The target is a JAB1/MPN/MOV34 metalloenzyme domain-containing protein from Gemmatimonadota.

Target sequence: MIIDEEVLSGISRQLEAAYPEEACGGLLGRMVDESDVAVVEAVPLDNEREDERRRRYLIGPDAVLALERRAEKAELQVIGFYHSHPDAHALPSKSDREHAWPWYIYLIVQVQFGSATNTRAWRLTEDQEHFAPVAVDARESM

Starting nanobody, numbered like the target straight along the chain: QVQLVETGGGLVQPGGSLRLSCTASGFTIAEYLLTWYRQAPGKQRELVAVISLSGSQRNYTDSVRGRFTISRDNTKNMVYLQMNSLKPEDTAVYYCNVHGSDSWGQGTQVTVSS

Folding the sequences together gives this model.
């Protein structure tokens, strides 16, 4: 996953500002090849809908549809989602695995005592039983 | 009762085409990402194709990219898989599913043989 440092910093600031609550958003970008992506834009999303209570992945269907429309207008794709783990490891939970969609990248940011301290990206394996780590290539923007 | 029923499988020669259909009942597909899987004898079930909620994004496993097309009709509560340029290695039982569900239909058999 290729991401400009400026975009990643914007994600971190949003997630820090929501601490100690979880926050989330969508990742818009392009496919670089069959297994790698470039993030162009991060879109903050409303987390209080608590998709876990409805047995859906982290973000409700209306929010996902709106994100898809935004991506289409910008000639981008929804390539994944991000959320924070306040005072917890940047590892996917059991619920994260059960509600994850294939091919999307899930960026998890540990926010320890209000500061983003660890950022990790994950994608379901093809058998969908596990998350595999995805390298985060943070690049200096121009 | 939540149910997914696959149809459209059959016997076809290499290079041929088939269109699979999946009818959902007991729920609306409009709120879900939809998938096609396949399982060949003695192998694990593998993901073939996925389509986003609006249908604007579609992804495929490498072995079918450019040959298969997933589509959805939310008004008819149906999802489809158009399979072109079929190869013997495409022989499998094909299943549609709402991603994240452990509830599977009976599937539809696709056999590619001369």

Every structure, contact and ranking described here was computed by a model that scores predicted interfaces; nothing was measured in a laboratory.

Round 1 tried Leu33Ile in CDR1 of the starting nanobody, which was the first parent sequence, the name used here for the best design so far. The variant ranked far lower in the predictions. Leu33 had packed on the target's Trp101, Pro102 and Tyr104, whereas with isoleucine the model found no placement it could trust. Both side chains are greasy and equal in size, so the likely culprit is shape: isoleucine branches right beside the backbone. The parent sequence stayed as it was.

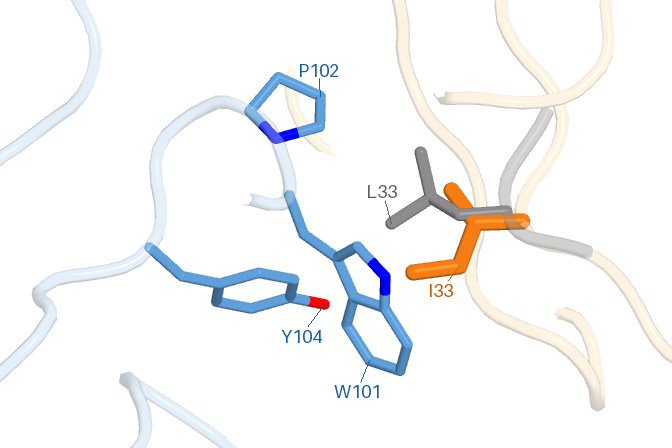
Leu33Ile, with the old side chain in gray, the new one in orange and the target's Trp101, Pro102 and Tyr104 in blue. Only one of the repeated predictions is pictured each time, with dashes for its possible hydrogen bonds; some don't hold up in repeat predictions, and the text doesn't count them.

Round 2 made the substitution Ser56Thr in CDR2. It was predicted to be neutral, and the parent sequence was kept. Ser56 had hydrogen-bonded to the target's Glu68; Thr56 lost that bond and only grazed Glu68 and Glu72. Since the ranking hardly moved, the original hydrogen bond was probably contributing little.

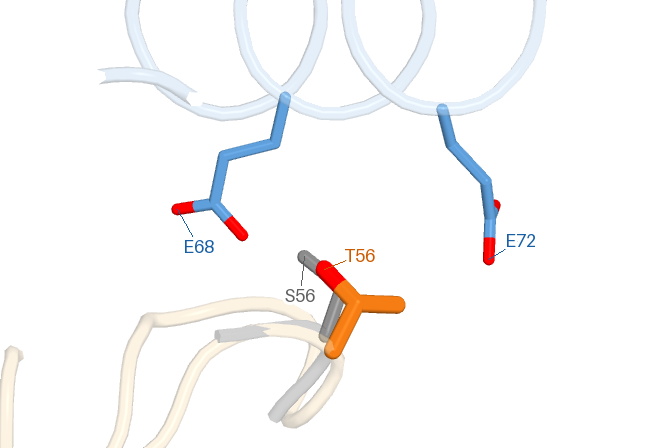
Ser56Thr beside the target's Glu68 and Glu72.

Round 3 turned to CDR1 with Glu31Asp. This too was predicted to be neutral, so the parent sequence did not change. Glu31 had packed on the target's Pro61, and Asp31 did the same. The substitution shortens the side chain but keeps its negative charge, which may be why so little changed.

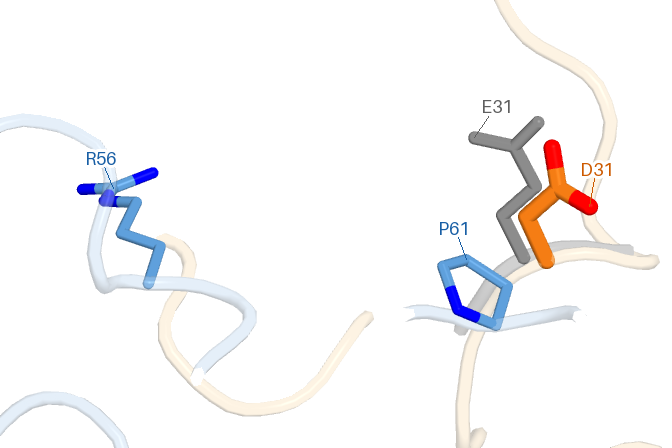
Glu31Asp near the target's Arg56 and Pro61.

Round 4 tested Asn59Ser, toward the end of CDR2. The variant ranked far lower than the parent sequence and was dropped. Asn59 had packed on the target's Trp103; with serine there, the model no longer settled on a reliable pose. Serine is smaller, and probably too short to cover the tryptophan in the same way.

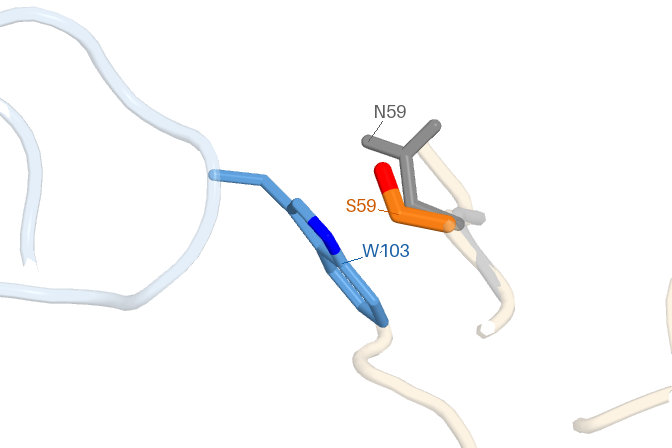
Asn59Ser near the target's Trp103, with the variant laid onto the earlier design's pose.

Round 5 introduced Leu53Tyr in CDR2. It was predicted to be strongly deleterious, and the parent sequence stood. Leu53 had filled a greasy patch made by the target's Pro61, Val64, Leu65 and Trp101, while its backbone hydrogen-bonded to Glu68. With tyrosine, no dependable interface was predicted. A bulkier side chain carrying a polar hydroxyl may simply not fit where leucine did.

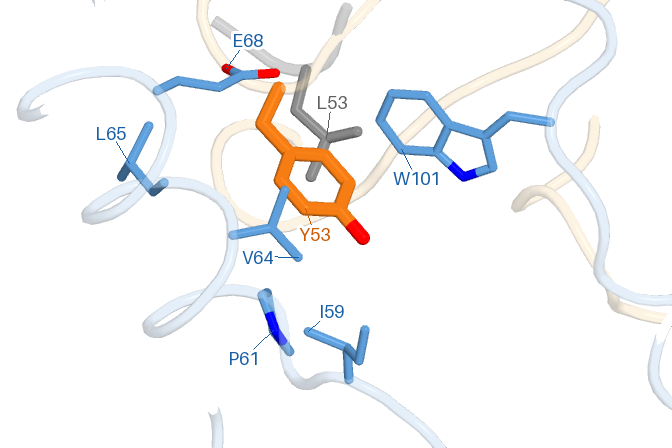
Leu53Tyr with the target's Ile59, Pro61, Val64, Leu65, Glu68 and Trp101.

Round 6 substituted Gln57Arg, also in CDR2. The result ranked far lower, and the parent sequence was retained. Gln57 had packed on the target's Gln77 and Val78, and its side chain had hydrogen-bonded to the backbone of Val78. The arginine variant gave no pose firm enough to read. Arginine is longer and positively charged, and either property could have upset a site that suited a neutral amide.

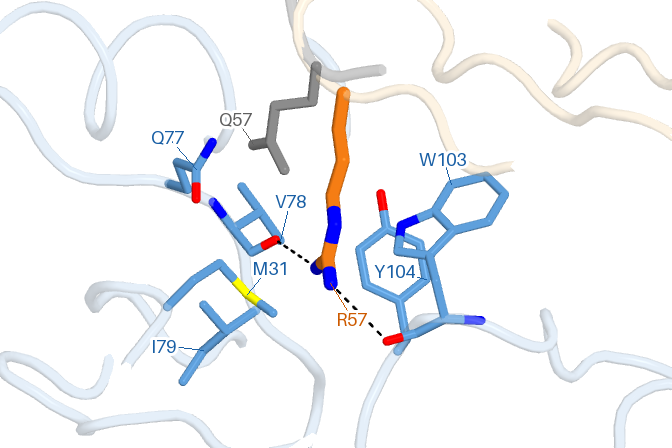
Gln57Arg with the target's Met31, Gln77, Val78, Ile79, Trp103 and Tyr104.

Round 7 placed histidine in the middle of CDR2 with Ser54His. Predicted to be strongly deleterious, it was not carried forward. Ser54 had hydrogen-bonded to the target's Glu68 twice over, through its backbone and through its side chain. With His54 the modelled complex became unreliable. The bulk of the ring is a plausible reason, since serine is small enough to sit close to Glu68.

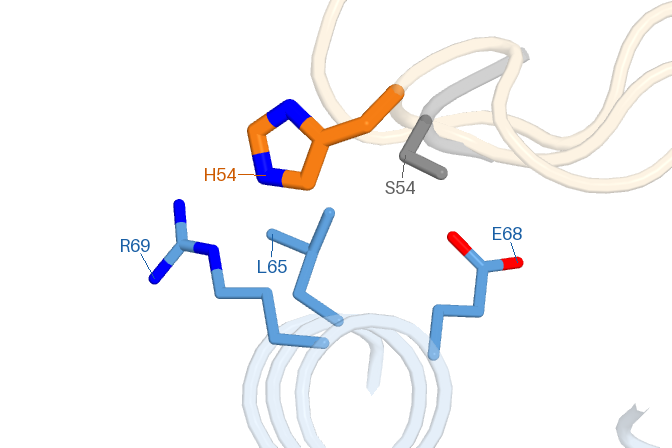
Ser54His with the target's Leu65, Glu68 and Arg69.

Round 8 returned to CDR1 with Leu33Thr. The variant ranked far lower than the parent sequence, which was left unchanged. The contacts at stake were again those of Leu33 with the target's Trp101, Pro102 and Tyr104, and again no trustworthy pose replaced them. Threonine is smaller and more polar than leucine, a poor match for such a greasy, aromatic surface; like isoleucine, it also branches beside the backbone.

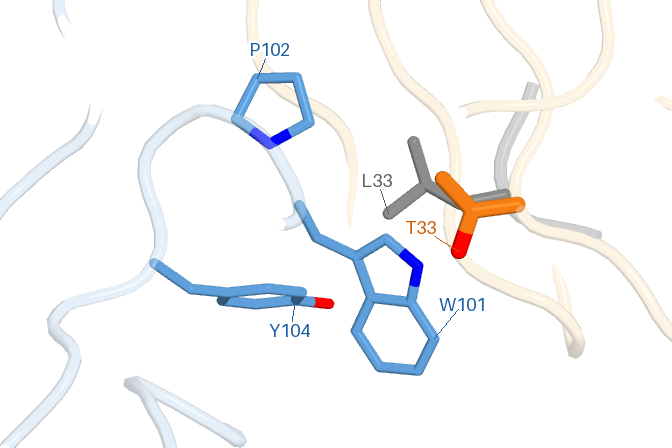
Leu33Thr with the target's Trp101, Pro102 and Tyr104.

Round 9 put a larger aromatic residue at position 54, as Ser54Tyr. It was predicted to be strongly deleterious, and the parent sequence held. As with histidine, the model lost confidence in the complex, and the paired hydrogen bonds from Ser54 to the target's Glu68 could no longer be counted on. Two rings of different size had now failed here, which fits the idea that space is tight.

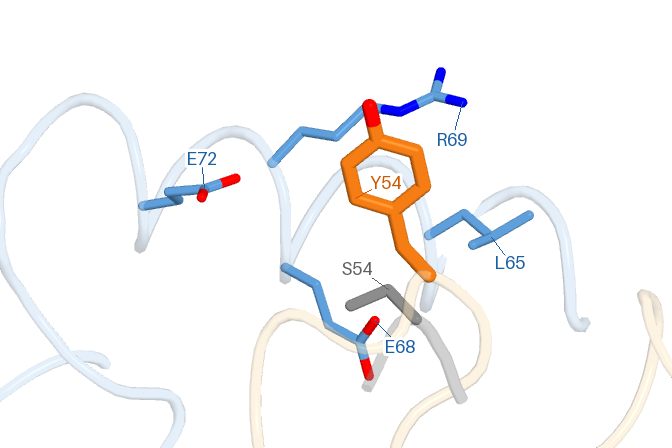
Ser54Tyr with the target's Leu65, Glu68, Arg69 and Glu72.

Round 10 brought the substitution Ser56Tyr, two residues further along CDR2. It ranked higher, and so became the new parent sequence. Ser56 had offered one hydrogen bond to the target's Glu68. Tyr56 gave that up, packed on Ala71 and Glu72 instead, and hydrogen-bonded through its side chain to the backbone of Leu76. The larger side chain probably helped by covering surface that serine was too small to reach.

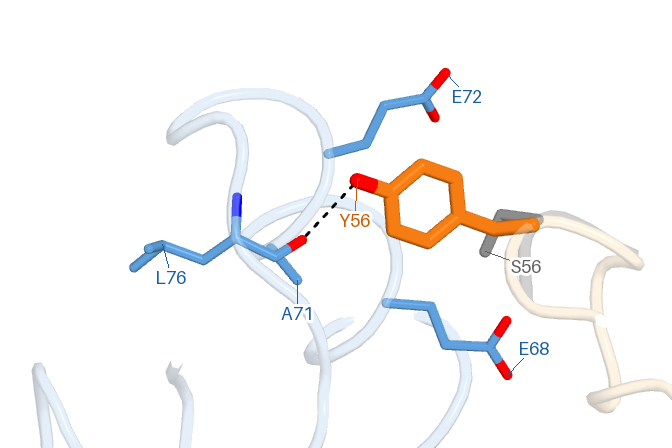
Ser56Tyr with the target's Glu68, Ala71, Glu72 and Leu76.

Round 11 examined the same position with Tyr56Ala. This variant ranked lower than the new parent sequence, so Tyr56 remained. The packing on the target's Ala71 and Glu72 disappeared, as did the hydrogen bond to the backbone of Leu76, leaving Ala56 with only a glancing contact with Glu68. Alanine has neither the size nor the polar group to replace what tyrosine supplied, which probably accounts for the predicted loss.

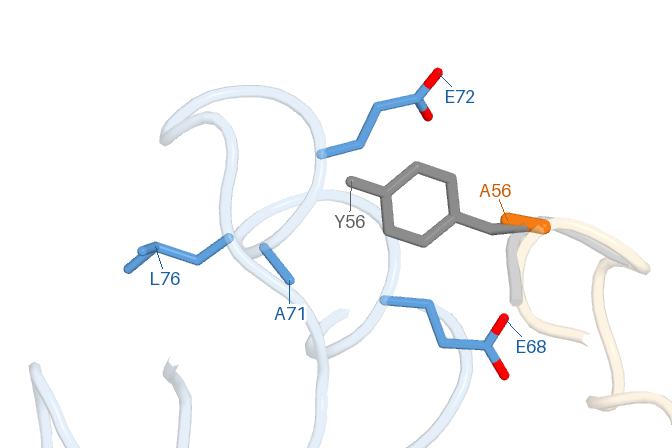
Tyr56Ala with the target's Glu68, Ala71, Glu72 and Leu76.

Round 12 tried Glu31Tyr in CDR1. It was predicted to be neutral, and the parent sequence was kept. Tyr31 still packed on the target's Pro61 and added Leu65, but elsewhere Leu33 lost its packing on Pro102. The gain and the loss may roughly have cancelled out.

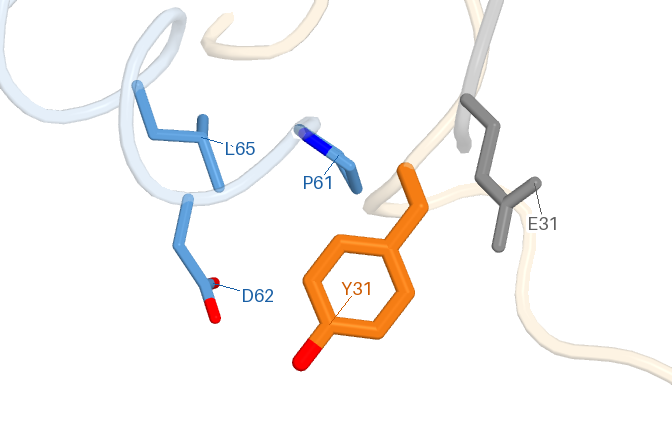
Glu31Tyr with the target's Pro61, Asp62 and Leu65.

Round 13 substituted Ser52His in CDR2. It ranked higher than the parent sequence and replaced it, now carrying both Tyr56 and His52. Ser52 had hydrogen-bonded to the target's Glu68. His52 turned to other residues, packing on Trp103 and Tyr104 and hydrogen-bonding to Tyr104. Around it, the backbone of Leu47 gained a hydrogen bond to Glu126 and Gln57 gained one to Gln77, while Tyr56 lost its packing on Ala71 and its bond to Leu76. An aromatic ring facing two aromatic residues is a reasonable explanation, though the shifts elsewhere may have contributed.

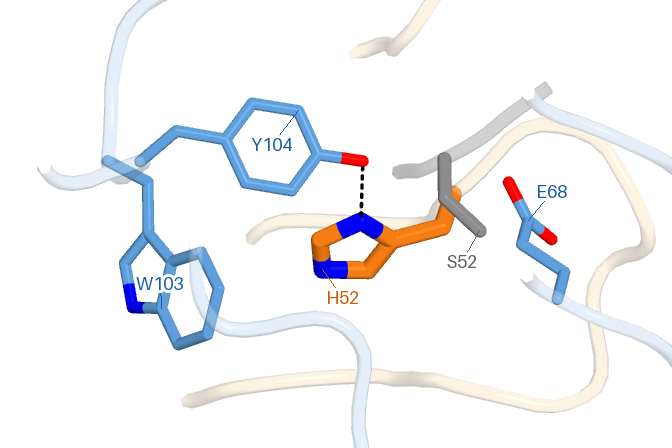
Ser52His with the target's Glu68, Trp103 and Tyr104.

Round 14 moved to CDR3 with His99Gly. The variant was predicted to be beneficial and became the parent sequence. His99 had packed on the target's Trp101 and Pro102 and hydrogen-bonded to Trp101; Gly99, with no side chain, made only slight contact with Trp101, Pro102 and Gln128. The contacts therefore do not explain the gain. They show only that the histidine was not needed for a good predicted ranking.

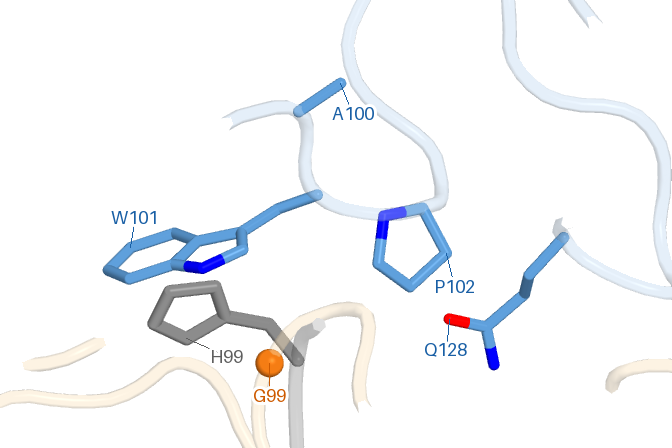
His99Gly with the target's Ala100, Trp101, Pro102 and Gln128.

Round 15 revisited CDR2 with Gln57Lys. It ranked far lower, and the parent sequence was untouched. By this stage Gln57 hydrogen-bonded to the target's Gln77 and to the backbone of Val78, and packed on both residues. Lysine left the model without a convincing pose, just as arginine had. Both substitutions swap a neutral amide for a positive charge, so charge is a fair suspect.

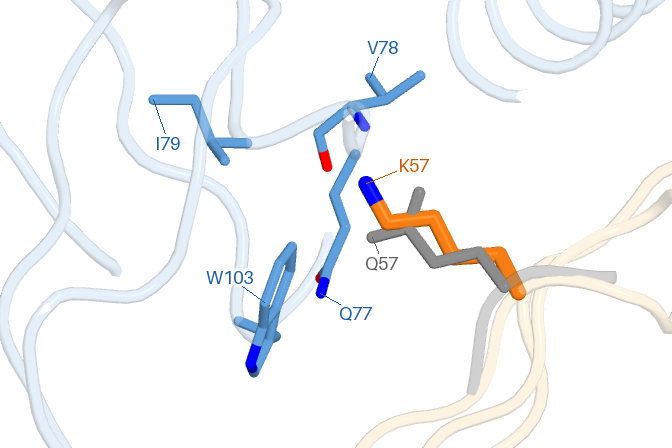
Gln57Lys with the target's Gln77, Val78, Ile79 and Trp103, and the variant laid onto the earlier design's pose.

Round 16 tested Gly55Leu, at the tip of CDR2. It was predicted to be deleterious, and Gly55 stayed. The glycine had only brushed the target's Glu68, and Leu55 found no lasting partner. Hydrogen bonds did appear elsewhere, from Tyr56 to the backbone of Leu76 and from the backbone of Ser101 to Gln128, yet the ranking still fell. A greasy side chain with nothing to pack against is one likely reason.

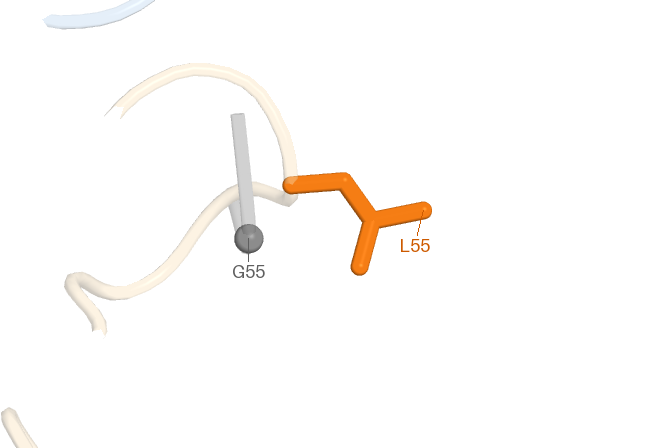
Gly55Leu, with no target residue close enough to be drawn.

Round 17 placed a large aromatic residue in CDR1 through Leu33Trp. The variant ranked far lower than the parent sequence and was set aside. Here the model did show new contacts: Trp33 packed on the target's Val64, Phe81, Trp101 and Tyr104 and hydrogen-bonded to Glu68. But the whole binder shifted, and Tyr37 lost its hydrogen bond to Gln128, Leu47 lost its backbone bond to Glu126, and His52 lost its packing on Trp103. Tryptophan was probably too big for leucine's place.

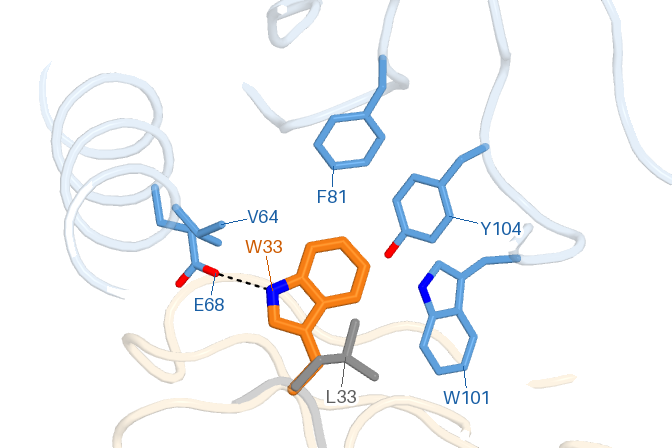
Leu33Trp with the target's Val64, Glu68, Phe81, Trp101 and Tyr104, and the old binder laid onto the new pose.

Round 18 tried Tyr56Phe, which removes only the hydroxyl from that side chain. It was predicted to be neutral, and the parent sequence kept its tyrosine. Both residues packed on the target's Glu72. With the aromatic ring preserved, the hydroxyl seems to have mattered little in this pose, where it no longer bonded to Leu76.

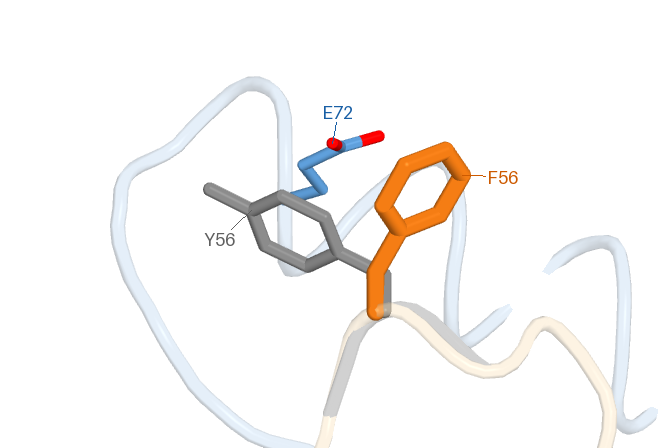
Tyr56Phe beside the target's Glu72.

The best design overall was thus the parent sequence from round 14, which combines Ser56Tyr, Ser52His and His99Gly. It ranked far higher than the starting nanobody, and its predicted interface was a confident one.

Best design: QVQLVETGGGLVQPGGSLRLSCTASGFTIAEYLLTWYRQAPGKQRELVAVIHLSGYQRNYTDSVRGRFTISRDNTKNMVYLQMNSLKPEDTAVYYCNVGGSDSWGQGTQVTVSS

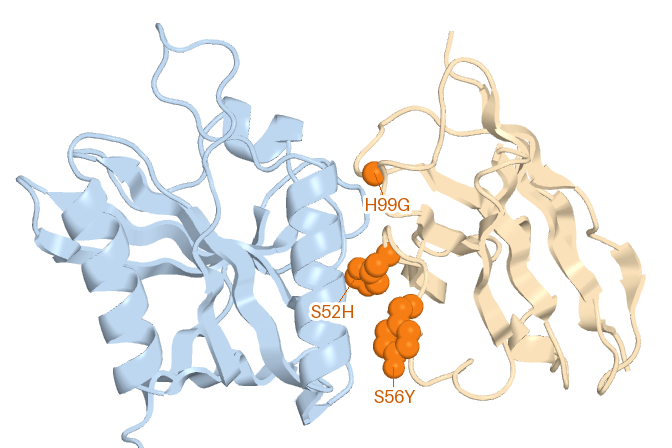
The whole final complex, with the target in pale blue, the binder in pale orange and the side chains that differ from the start shown as orange spheres.

What the predictions favor for this target is a CDR2 that does most of the work, supported by a leucine from CDR1. Position 33 wants leucine itself, against the target's Trp101, Pro102 and Tyr104: branched, polar and oversized replacements all ranked far lower. Position 53 also favors leucine, packed among Pro61, Val64, Leu65 and Trp101, although only tyrosine was tried against it.

Position 54 calls for a small residue, and serine can hydrogen-bond to Glu68 there; both rings tested were strongly disfavored. Position 57 needs a neutral, hydrogen-bonding side chain such as glutamine beside Gln77 and Val78, and positive charge should be avoided. At position 59, asparagine suits Trp103 better than the shorter serine. Gly55 is best left alone, at least as far as leucine is concerned.

Position 56 rewards an aromatic ring near Glu72, with or without a hydroxyl, while small residues there rank lower. Histidine at position 52 is favored over serine, probably for its contacts with Trp103 and Tyr104. Position 31 is forgiving, having accepted glutamate, aspartate and tyrosine about equally. In CDR3, glycine at position 99 is preferred to histidine, for reasons the contacts leave open.

Some parts of the interface were never varied. Tyr37, Leu47 and Val50 touch the target in the final model, so their importance is only presumed. Asp62 lies close to the target's Glu34, which has the same charge, and whether relieving that would help remains an open question.